The target is an ABM domain-containing protein from Nitrospiraceae.

Target sequence: MIYAVARMTIPFKKLDEAVEILSSVTQRTRVESGCVGCNVYRDVDSKNAVMIEEIWKNEKDLERHLRSDDYQKVLLVAEMASAPPEIRFYTVLRTTGVETVEKARTAGEEEKNT

Starting antibody Fv, with heavy (H:) and light (L:) chains each numbered sequentially: VH: EVQLQESGPSLVKPSQTLSLTCSVTGDSITRAFSSWIRKFPGNKLEYMGYIFPFGITWYHPSLKSRISITRDTSKNQYYLQLNSVTTEDTATYYCARGFNAYWGQGTSVTVSS VL: DIVLTQSPATLSVTPGDSVSLSCRASQSVEFFLHWYQQKSHESPRLLIKYASTLDSGIPSRFSGSGSGTDFTLSINSVETEDFGMYFCQQLFKQPRTFGGGTKLEIK

Computed backbone of the complex, before any changes:
């Protein structure tokens, strides 16, 4: 499973345009074969920073997406940015859920018992 | 201010290779798409292809077998090479930048014997 | 390929008239449509981006509307400097295609 992130800082005067384009892209990306999830986020503390988060089943499906007309639109938004985008791909070997939080909190209570 | 200027021959013989240069000032060619567009007699425009900021190219399917777009980032220039030209390649050739389509002045190229 | 059909091919007007130019796409391009102006012996100039957003430095008498397949460029009170060719371009799907143009000329 591949976790893909693109972060970019968009000048405020172009931000609404950028978000509209990215929203359009994510809607189509979610229905592509092999897409597990696709979302756009804005940074609460850096109001002009946007991030696209994509989750893909495998590298083949991700590669097809990267060549697509929709990813070209992601690059269009990156062109609006004040600096080159930060683009990263992570190969996910293992996923855990809320039980990881529960284990950590239980371990902390056990260590309090002397 | 970003500016683009095309240069190259105005006359090319059939079967030869057309080679054009786009010189860019005001910003790096690595920050936006670098494109070639041509305008045929009769005002028909064709988006020929482009090179991504990261160096990957896209070419119009009808030209894919004979087009090449390359760049030299140290000179802030990019290039069109169109092989095996015919009279149907007679056009005004523009270099352009990004999806906002900053355009050069255009260079007229005639393909004839 | 997505075909853009512009109409009319030629539009003859008197300065001061208000006009509308049409661009119709063979399939939806959402809002990914640009409008350009090209005067004789000049390069194309971007007027409207993404269907309705006026480019920087373009006079407010220009406006764009539409989405999907039907788009309109409007010029409120045409000025003598506005005569020339107008093209639409879609950026939704490769290849990025242009319309055949509308010539705006003095009556």
């Amino acid at each position: 499973m591949i976790y893909a992130v693109a972060r970019m800082t968009i000048p405020f005067k172009k931000l609404d345009e950028a978000v509209e384009i990215l929203s359009s892209v994510t809607q189509r990306t979610r229905v592509e074969s092999g897409c597990v999830g696709c979302n756009v986020y804005r940074d609460v503390d850096s109001k002009n920073a946007v991030m696209i988060e994509e989750i893909w089943k495998n590298e083949k499906d991700l590669e097809r997406h990267l060549r697509s007309d929709d990813y070209q639109k992601v690059l269009l938004v990156a062109e609006m940015a004040s600096a080159p985008p930060e683009i990263r791909f992570y190969t996910v070997l293992r996923t855990t859920g809320v039980e990881t939080v529960e284990k950590a909190r239980t371990a902390g209570e056990e260590e309090k018992n002397t | 201010e970003v500016q683009l200027q095309e240069s190259g021959p105005s006359l090319v013989k059939p079967s030869q290779t057309l080679s054009l240069t786009c010189s860019v000032t005001g910003d790096s060619i690595t920050r936006a798409f670098s494109s070639w567009i041509r305008k045929f007699p009769g005002n028909k425009l064709e988006y020929m292809g482009y090179i991504f900021p990261f160096g990957i190219t896209w070419y119009h399917p009808s030209l894919k077998s004979r087009i090449s777009i390359t760049r030299d980032t140290s000179k802030n220039q990019y290039y069109l090479q169109l092989n095996s030209v015919t009279t149907e390649d007679t056009a005004t050739y523009y270099c352009a930048r990004g999806f906002n389509a900053y355009w050069g002045q255009g260079t007229s190229v005639t393909v004839s014997s | 390929d997505i075909v853009l059909t512009q109409s009319p091919a030629t539009l003859s007007v008197t300065p001061g008239d208000s006009v509308s130019l049409s661009c119709r796409a063979s399939q939806s391009v959402e809002f990914f449509l640009h409008w350009y102006q090209q005067k004789s012996h000049e390069s194309p100039r971007l007027l409207i981006k993404y269907a309705s957003t006026l480019d920087s430095g373009i006079p407010s008498r220009f406006s764009g509307s539409g989405s999907g397949t039907d788009f309109t460029l409007s010029i409120n009170s045409v000025e003598t400097e506005d005569f020339g060719m107008y093209f639409c371009q879609q950026l939704f799907k490769q290849p990025r295609t242009f319309g055949g143009g509308t010539k705006l000329e003095i009556k």

Every structure here, and every gain, loss or tie, is computed rather than measured.

## Design 1

We begin with L:Phe31Leu + L:Gln94Gly. In CDR-L1, L:Phe31 packs against Glu20, Ile21 and Ser24 on a target helix. In CDR-L3, L:Gln94 leans on the target's Gln72 and makes a backbone hydrogen bond to Asp69.

Predicted affinity falls sharply from the start, and the antibody cannot be placed reliably. Losing the ring may cost packing, and glycine may loosen the loop, but we cannot separate the two.

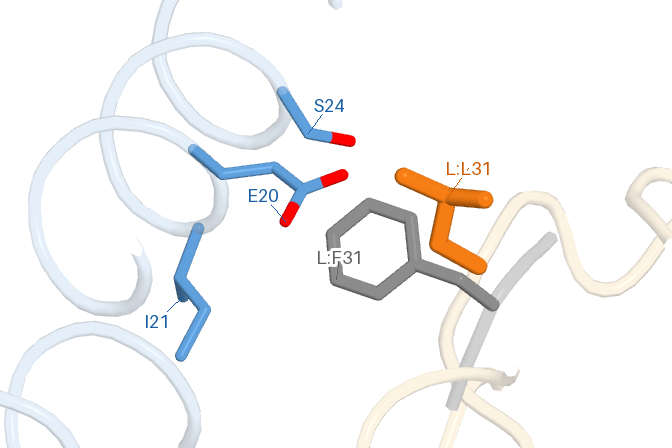
L:Phe31Leu beside Glu20, Ile21 and Ser24, with the old side chain gray, the new one orange and target residues blue. Dashes in these pictures mark polar contacts in a single prediction; the text counts only contacts that most of the models share.

## Design 2

Next is L:Phe32Asp. This CDR-L1 ring rests on the target's Ile21 and Lys73, linking two helices.

The substitution is predicted to weaken binding greatly, and no dependable pose emerges. Aspartate might seem a partner for lysine, but it probably puts a charge where Ile21 needs nonpolar cover.

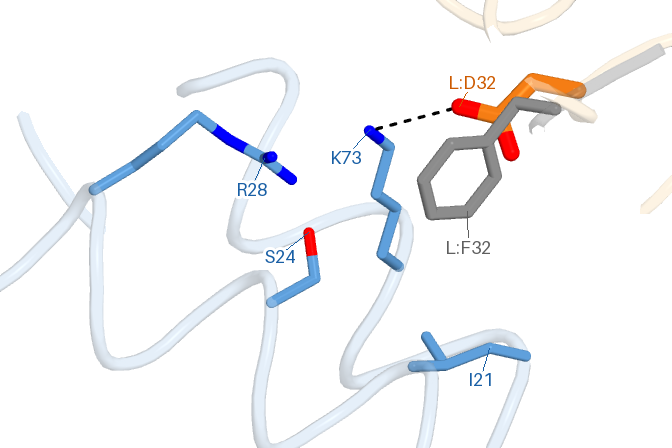
L:Phe32Asp with target Ile21, Ser24, Arg28 and Lys73.

## Design 3

On the heavy chain, H:Phe52Leu replaces a CDR-H2 ring that lies against the target's Leu75.

This design comes out far behind in the prediction, with its placement uncertain. Leucine is still hydrophobic, and the contacts alone do not explain so large a drop.

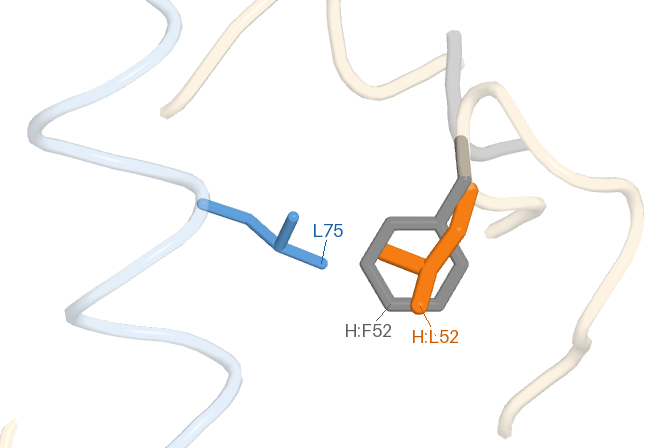
H:Phe52Leu beside target Leu75.

## Design 4

Now we take H:Arg31Val + L:Glu30Pro. H:Arg31, in CDR-H1, only grazes the target's Glu79 and the loop from Ala81 to Pro84. L:Glu30, in CDR-L1, hydrogen-bonds to Ser24 and forms a salt bridge with Arg28.

Predicted affinity holds about level, so the starting design remains the current lead. The pose shifts: H:Val31 has no lasting contact, L:Pro30 packs on Ile21, H:Phe54 reaches Ile87, and H:Ile56 meets Leu66 and Arg67. This new packing may offset the loss of L:Glu30's bonds and of heavy-chain contacts with Glu79 and Gln72.

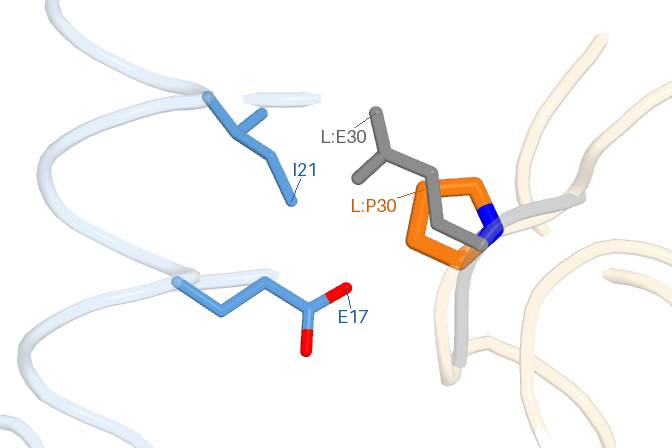
L:Glu30Pro near target Glu17 and Ile21, with the old binder laid onto the new pose.

## Design 5

L:Phe32Val returns to the ring that spans the target's Ile21 and Lys73.

It underperforms heavily in silico, again without a trustworthy pose. Valine is nonpolar, so unwanted charge cannot be the whole story here. Both replacements are small, which suggests that bridging these helices takes the reach and broad face of a ring.

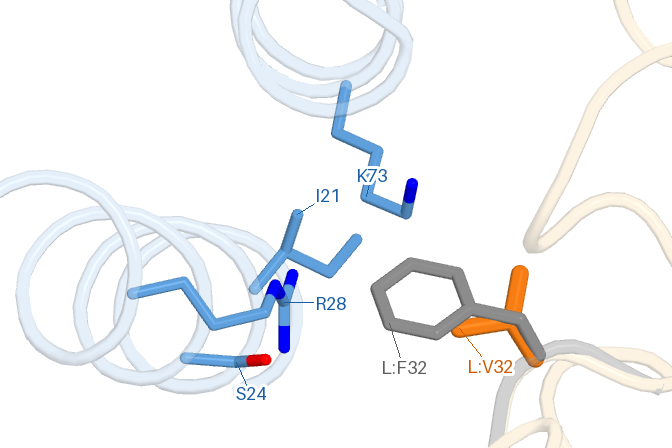
L:Phe32Val laid onto the earlier pose, with target Ile21, Ser24, Arg28 and Lys73.

## Design 6

L:Lys93Asp reverses the charge of a CDR-L3 residue that just brushes the target's Asp69.

The prediction is a near tie, and we keep the current lead. L:Asp93 forms a salt bridge with Lys73, and in a shifted pose L:Phe31 meets Lys14, Glu17 and Met80. Meanwhile L:Glu30 lets go of Ser24 and Arg28, and H:Ala32 leaves Glu79. The gains and losses appear to cancel.

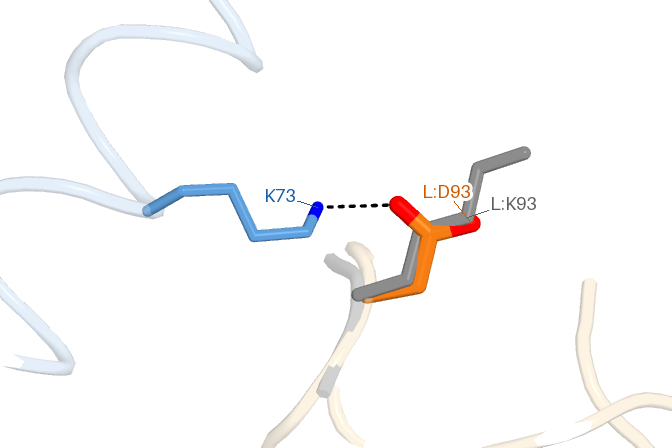
L:Lys93Asp and target Lys73, with the old binder laid onto the new pose.

## Design 7

With L:Phe31Trp, we enlarge the ring that sits on the target's Glu20, Ile21 and Ser24.

Predicted affinity falls, and the pose is unresolved. Tryptophan keeps the aromatic character, so this patch may be selective for shape as well as chemistry.

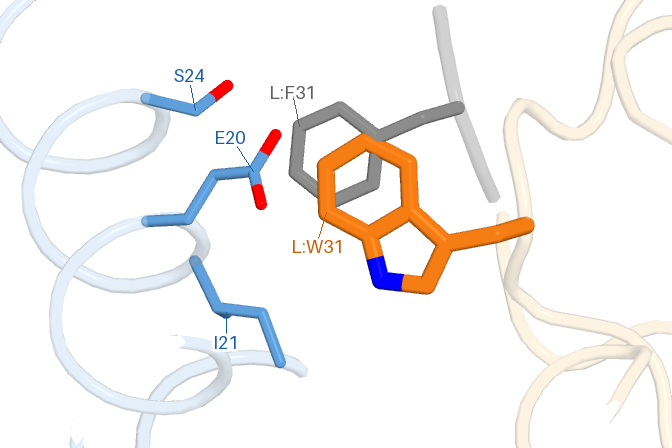
L:Phe31Trp with target Glu20, Ile21 and Ser24.

## Design 8

L:Thr53Arg changes a CDR-L2 residue that has no consistent contact with the target.

It is predicted to strengthen binding greatly, and becomes the current lead. L:Arg53 forms a salt bridge with Glu20, packs along Glu17 and hydrogen-bonds to the backbone of Asp16. A long, positive side chain likely suits this acidic stretch of helix, which threonine is too short to engage.

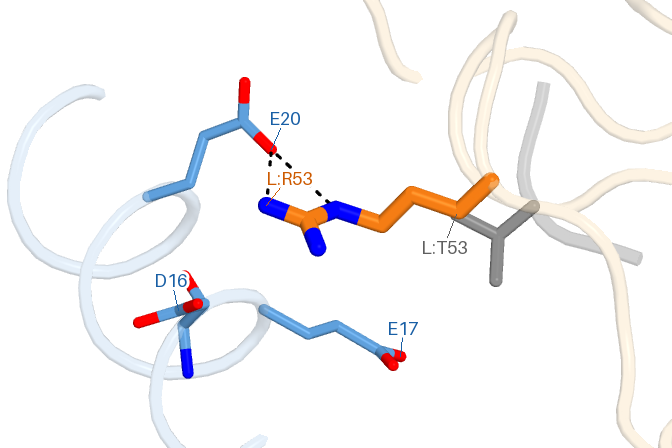
L:Thr53Arg with target Asp16, Glu17 and Glu20.

## Design 9

We turn to L:Gln94Lys. In the current lead, this glutamine hydrogen-bonds to the target's Gln72.

Predicted affinity barely moves, and the glutamine stays. L:Lys94 packs against Asp69, binds it through both a salt bridge and a backbone hydrogen bond, and reaches the backbone of Arg67. Framework residue L:Lys49 also gains packing on Glu17. Giving up the Gln72 bond and shedding water from charged groups may consume the benefit.

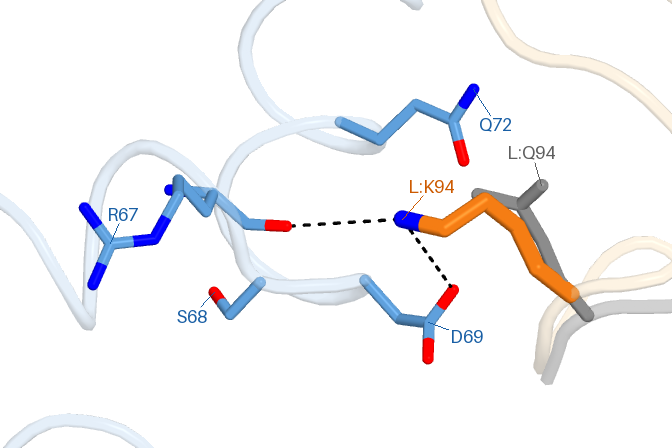
L:Gln94Lys with target Arg67, Ser68, Asp69 and Gln72.

## Design 10

Here we have H:Phe99Ala + L:Gln94Arg. H:Phe99, in CDR-H3, packs on the target's Gln72 and Leu76, while L:Gln94 hydrogen-bonds to Gln72.

The pair outperforms the current lead in silico, and both substitutions carry forward. H:Ala99 only skims Glu79. L:Arg94 engages Asp69 and the Arg67 backbone just as lysine did, and L:Lys49 again packs on Glu17. Arginine may hold those partners better, or removing the ring may ease crowding; neither substitution is tested alone.

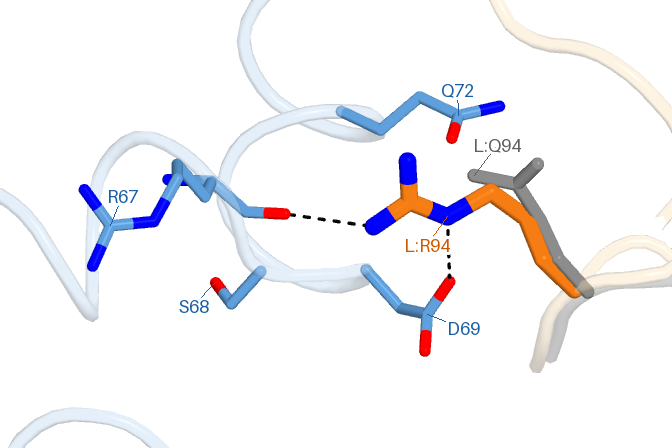
L:Gln94Arg with target Arg67, Ser68, Asp69 and Gln72.

## Design 11

H:Phe52Tyr adds a hydroxyl to a ring now resting on the target's Gln72 and Leu75.

The predicted effect is neutral, so the current lead stands. H:Tyr52 has only a glancing contact with Gln72, while H:Arg31 gains a hydrogen bond to the Ala81 backbone, perhaps compensating for the reduced packing.

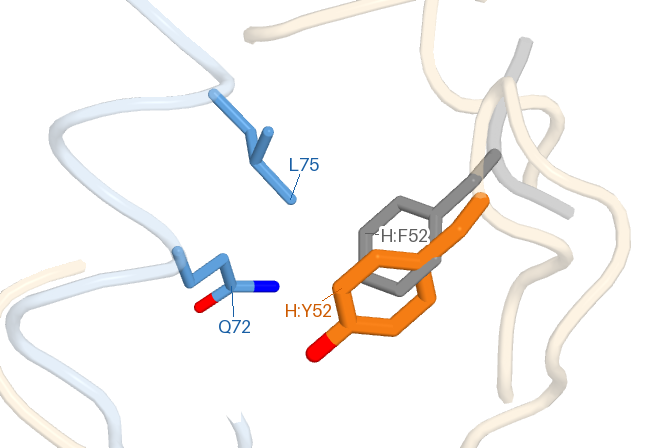
H:Phe52Tyr beside target Gln72 and Leu75.

## Design 12

L:Lys93Ser shortens the side chain that makes only passing contact with the target's Asp69.

Predicted affinity rises, and this becomes the current lead. L:Ser93 hydrogen-bonds to Asp69, and the H:Ala99 backbone gains a hydrogen bond to Glu79. A short hydroxyl side chain probably meets the carboxylate more readily than flexible lysine, and unlike aspartate it brings no like charge.

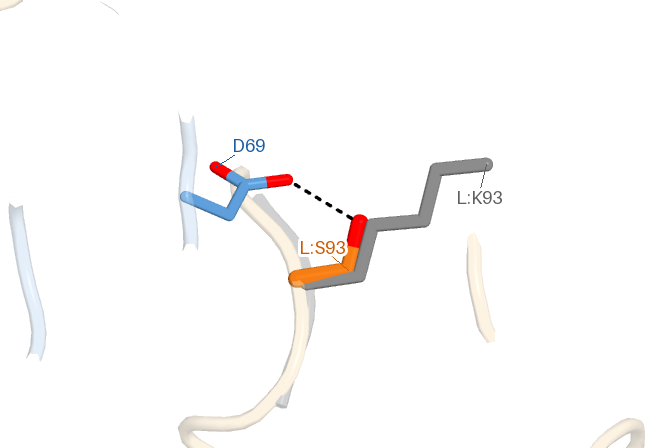
L:Lys93Ser beside target Asp69.

## Design 13

L:Leu91Gly removes a CDR-L3 side chain that scarcely touches the target's Lys73.

The design comes out about even in the prediction and is not adopted. Glycine keeps the same faint contact. H:Tyr50 and H:Phe52 gain packing on Gln72, while H:Phe33 loses Gln72 and Leu75, and H:Ala99 loses its Glu79 bond. The leucine seems to contribute little directly.

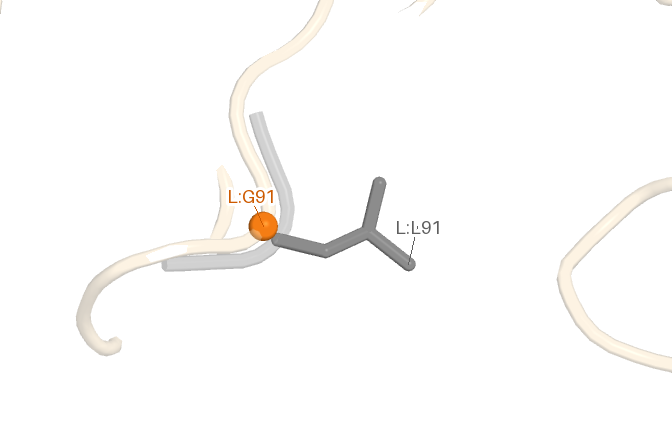
L:Leu91Gly, with no target residue close enough to be drawn.

## Design 14

Consider H:Phe52Tyr + L:Ser93Gly. H:Phe52 packs on the target's Leu75, and L:Ser93 hydrogen-bonds to Asp69.

Together they are predicted to weaken binding. H:Tyr52 keeps the Leu75 packing, but L:Gly93 hardly reaches Asp69, and the bond from H:Ala99 to Glu79 disappears. Since tyrosine alone was neutral on an earlier lead, the missing serine hydroxyl is the likelier cause, though it is not isolated here.

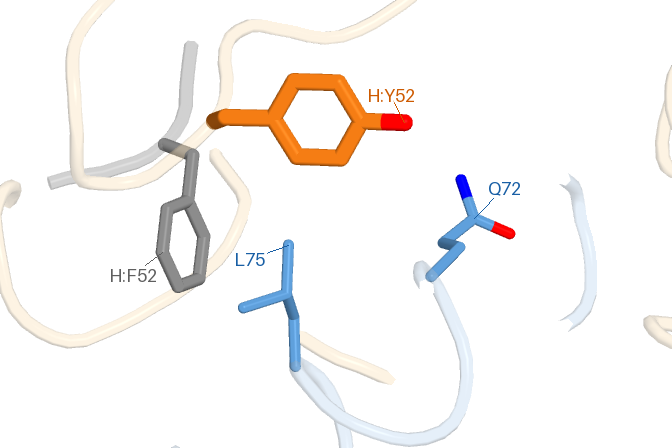
H:Phe52Tyr with target Gln72 and Leu75.

## Design 15

L:Phe31Ile puts a branched side chain in place of the ring covering the target's Glu20, Ile21 and Ser24.

It comes out behind in the prediction. L:Ile31 retains only Glu20; farther away, H:Phe33 loses Leu75 and H:Ala99 loses its Glu79 bond. Taken with the leucine and tryptophan designs, this suggests that phenylalanine's size and flat shape fit the helix surface particularly well.

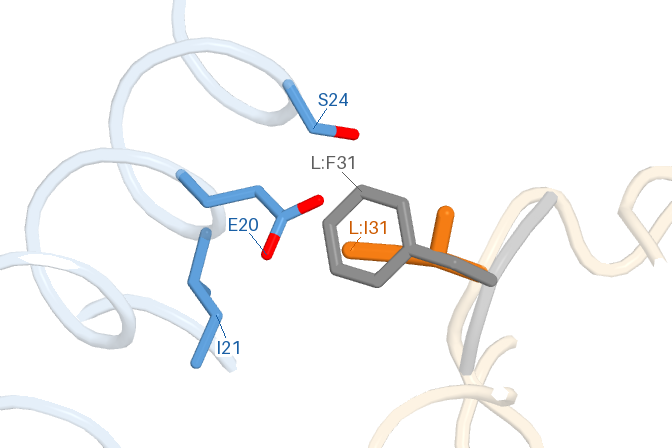
L:Phe31Ile with target Glu20, Ile21 and Ser24.

## Design 16

L:Arg96Val changes a CDR-L3 residue in slight contact with the target's Gln72 and Leu76.

Predicted affinity is essentially unchanged, and the arginine stays. L:Val96 makes no persistent contact, and H:Ala32 and H:Ala99 lose their hold on Glu79. Apparently neither this arginine nor those contacts are decisive here.

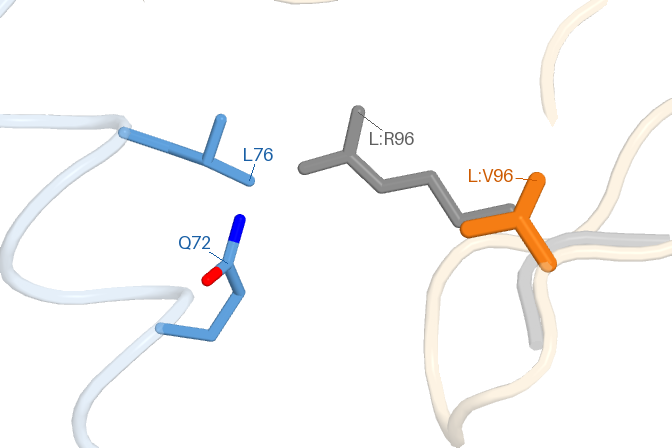
L:Arg96Val near target Gln72 and Leu76.

## Design 17

Now comes L:Arg53Thr + L:Arg96Pro. L:Arg53 packs on the target's Glu17 and pairs with Glu20, while L:Arg96 lightly touches Gln72 and Leu76.

This design underperforms the current lead in silico. L:Thr53 merely grazes Glu17, L:Pro96 has no regular partner, and the heavy-chain contacts rearrange as in Design 13. Losing the Glu20 salt bridge is a plausible cause, given Design 8, although proline may also distort CDR-L3.

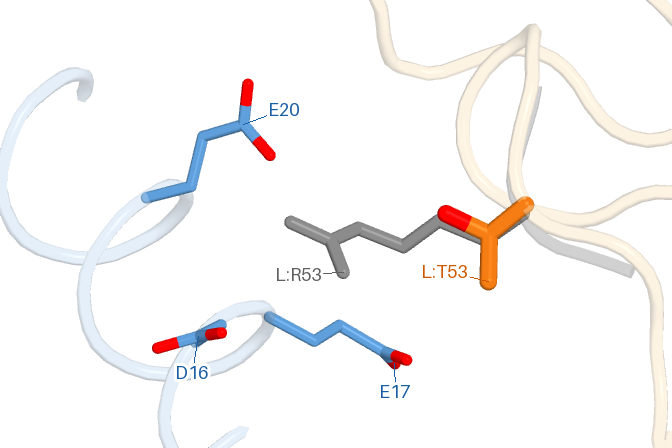
L:Arg53Thr with target Asp16, Glu17 and Glu20.

## Design 18

H:Phe52Asp + H:Pro53Gln + H:Trp58Tyr alters CDR-H2. H:Phe52 packs on the target's Leu75; the other two have no stable target contact.

The combination is predicted to strengthen binding and becomes the current lead. H:Asp52 barely reaches Leu75, but H:Gln53 hydrogen-bonds to that residue's backbone and H:Phe54 takes over the packing. H:Arg31 settles on Pro84, H:Tyr58 stays clear of the target, and H:Ala99 loses its Glu79 bond. The loop may have found another way to cover Leu75, though no single substitution can take the credit.

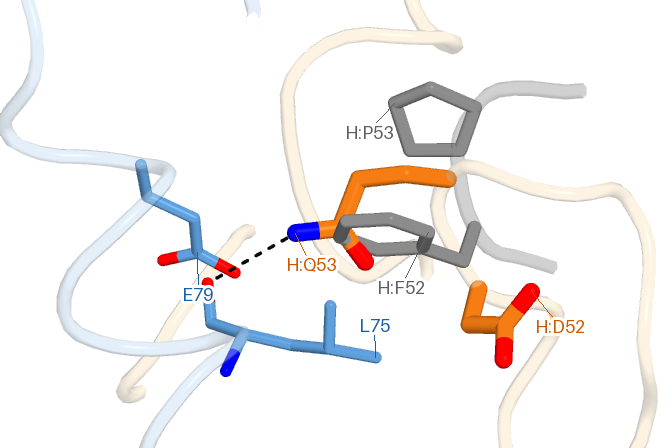
H:Phe52Asp + H:Pro53Gln with target Leu75 and Glu79.

## What the predictions favor

Design 18 is the best overall, with a confidently modelled interface and predicted affinity far above the start. It carries H:Phe52Asp + H:Pro53Gln + H:Trp58Tyr + H:Phe99Ala + L:Thr53Arg + L:Lys93Ser + L:Gln94Arg.

Its sequence: VH: EVQLQESGPSLVKPSQTLSLTCSVTGDSITRAFSSWIRKFPGNKLEYMGYIDQFGITYYHPSLKSRISITRDTSKNQYYLQLNSVTTEDTATYYCARGANAYWGQGTSVTVSS VL: DIVLTQSPATLSVTPGDSVSLSCRASQSVEFFLHWYQQKSHESPRLLIKYASRLDSGIPSRFSGSGSGTDFTLSINSVETEDFGMYFCQQLFSRPRTFGGGTKLEIK

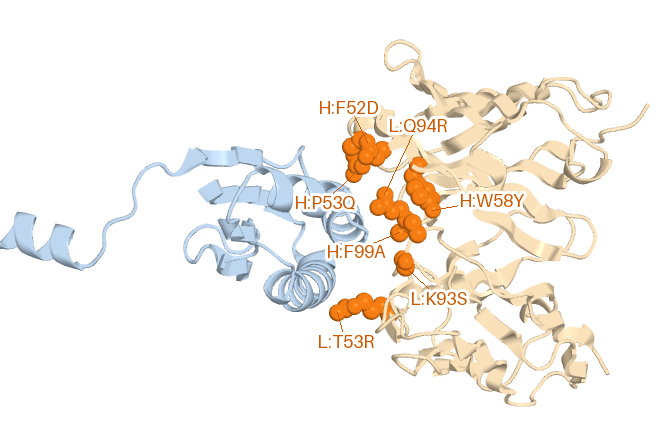
The final complex, with the target pale blue, the binder pale orange and side chains that differ from the start as orange spheres.

The predictions favor aromatic packing on the target's helices, flanked by partners for its acidic residues. L:Phe31 and L:Phe32 cover the surface around Ile21 and Ser24, and phenylalanine is preferred over every replacement tried at either position. Beside them, Glu17 and Glu20 suit long, positive side chains: L:Lys49 pairs with the first, and L:Arg53, the largest gain from a single substitution, with the second. L:Glu30 and L:Phe92 meet Arg28.

At Asp69, the predictions favor a small hydrogen-bond donor, L:Ser93, alongside L:Arg94, whose benefit is seen only together with H:Ala99. Around Gln72, Leu75 and Leu76, the heavy chain supplies rings through H:Phe33 and H:Phe54, and hydrogen bonds through H:Tyr50 and H:Gln53.

Avoid shrinking either CDR-L1 ring, enlarging L:Phe31, or stripping the polar groups from L:Arg53 and L:Ser93. Be wary of removing H:Phe52 unless a neighbor covers Leu75. And do not assume that any new salt bridge helps: in these models, it can bring no net gain when existing bonds are given up to make it.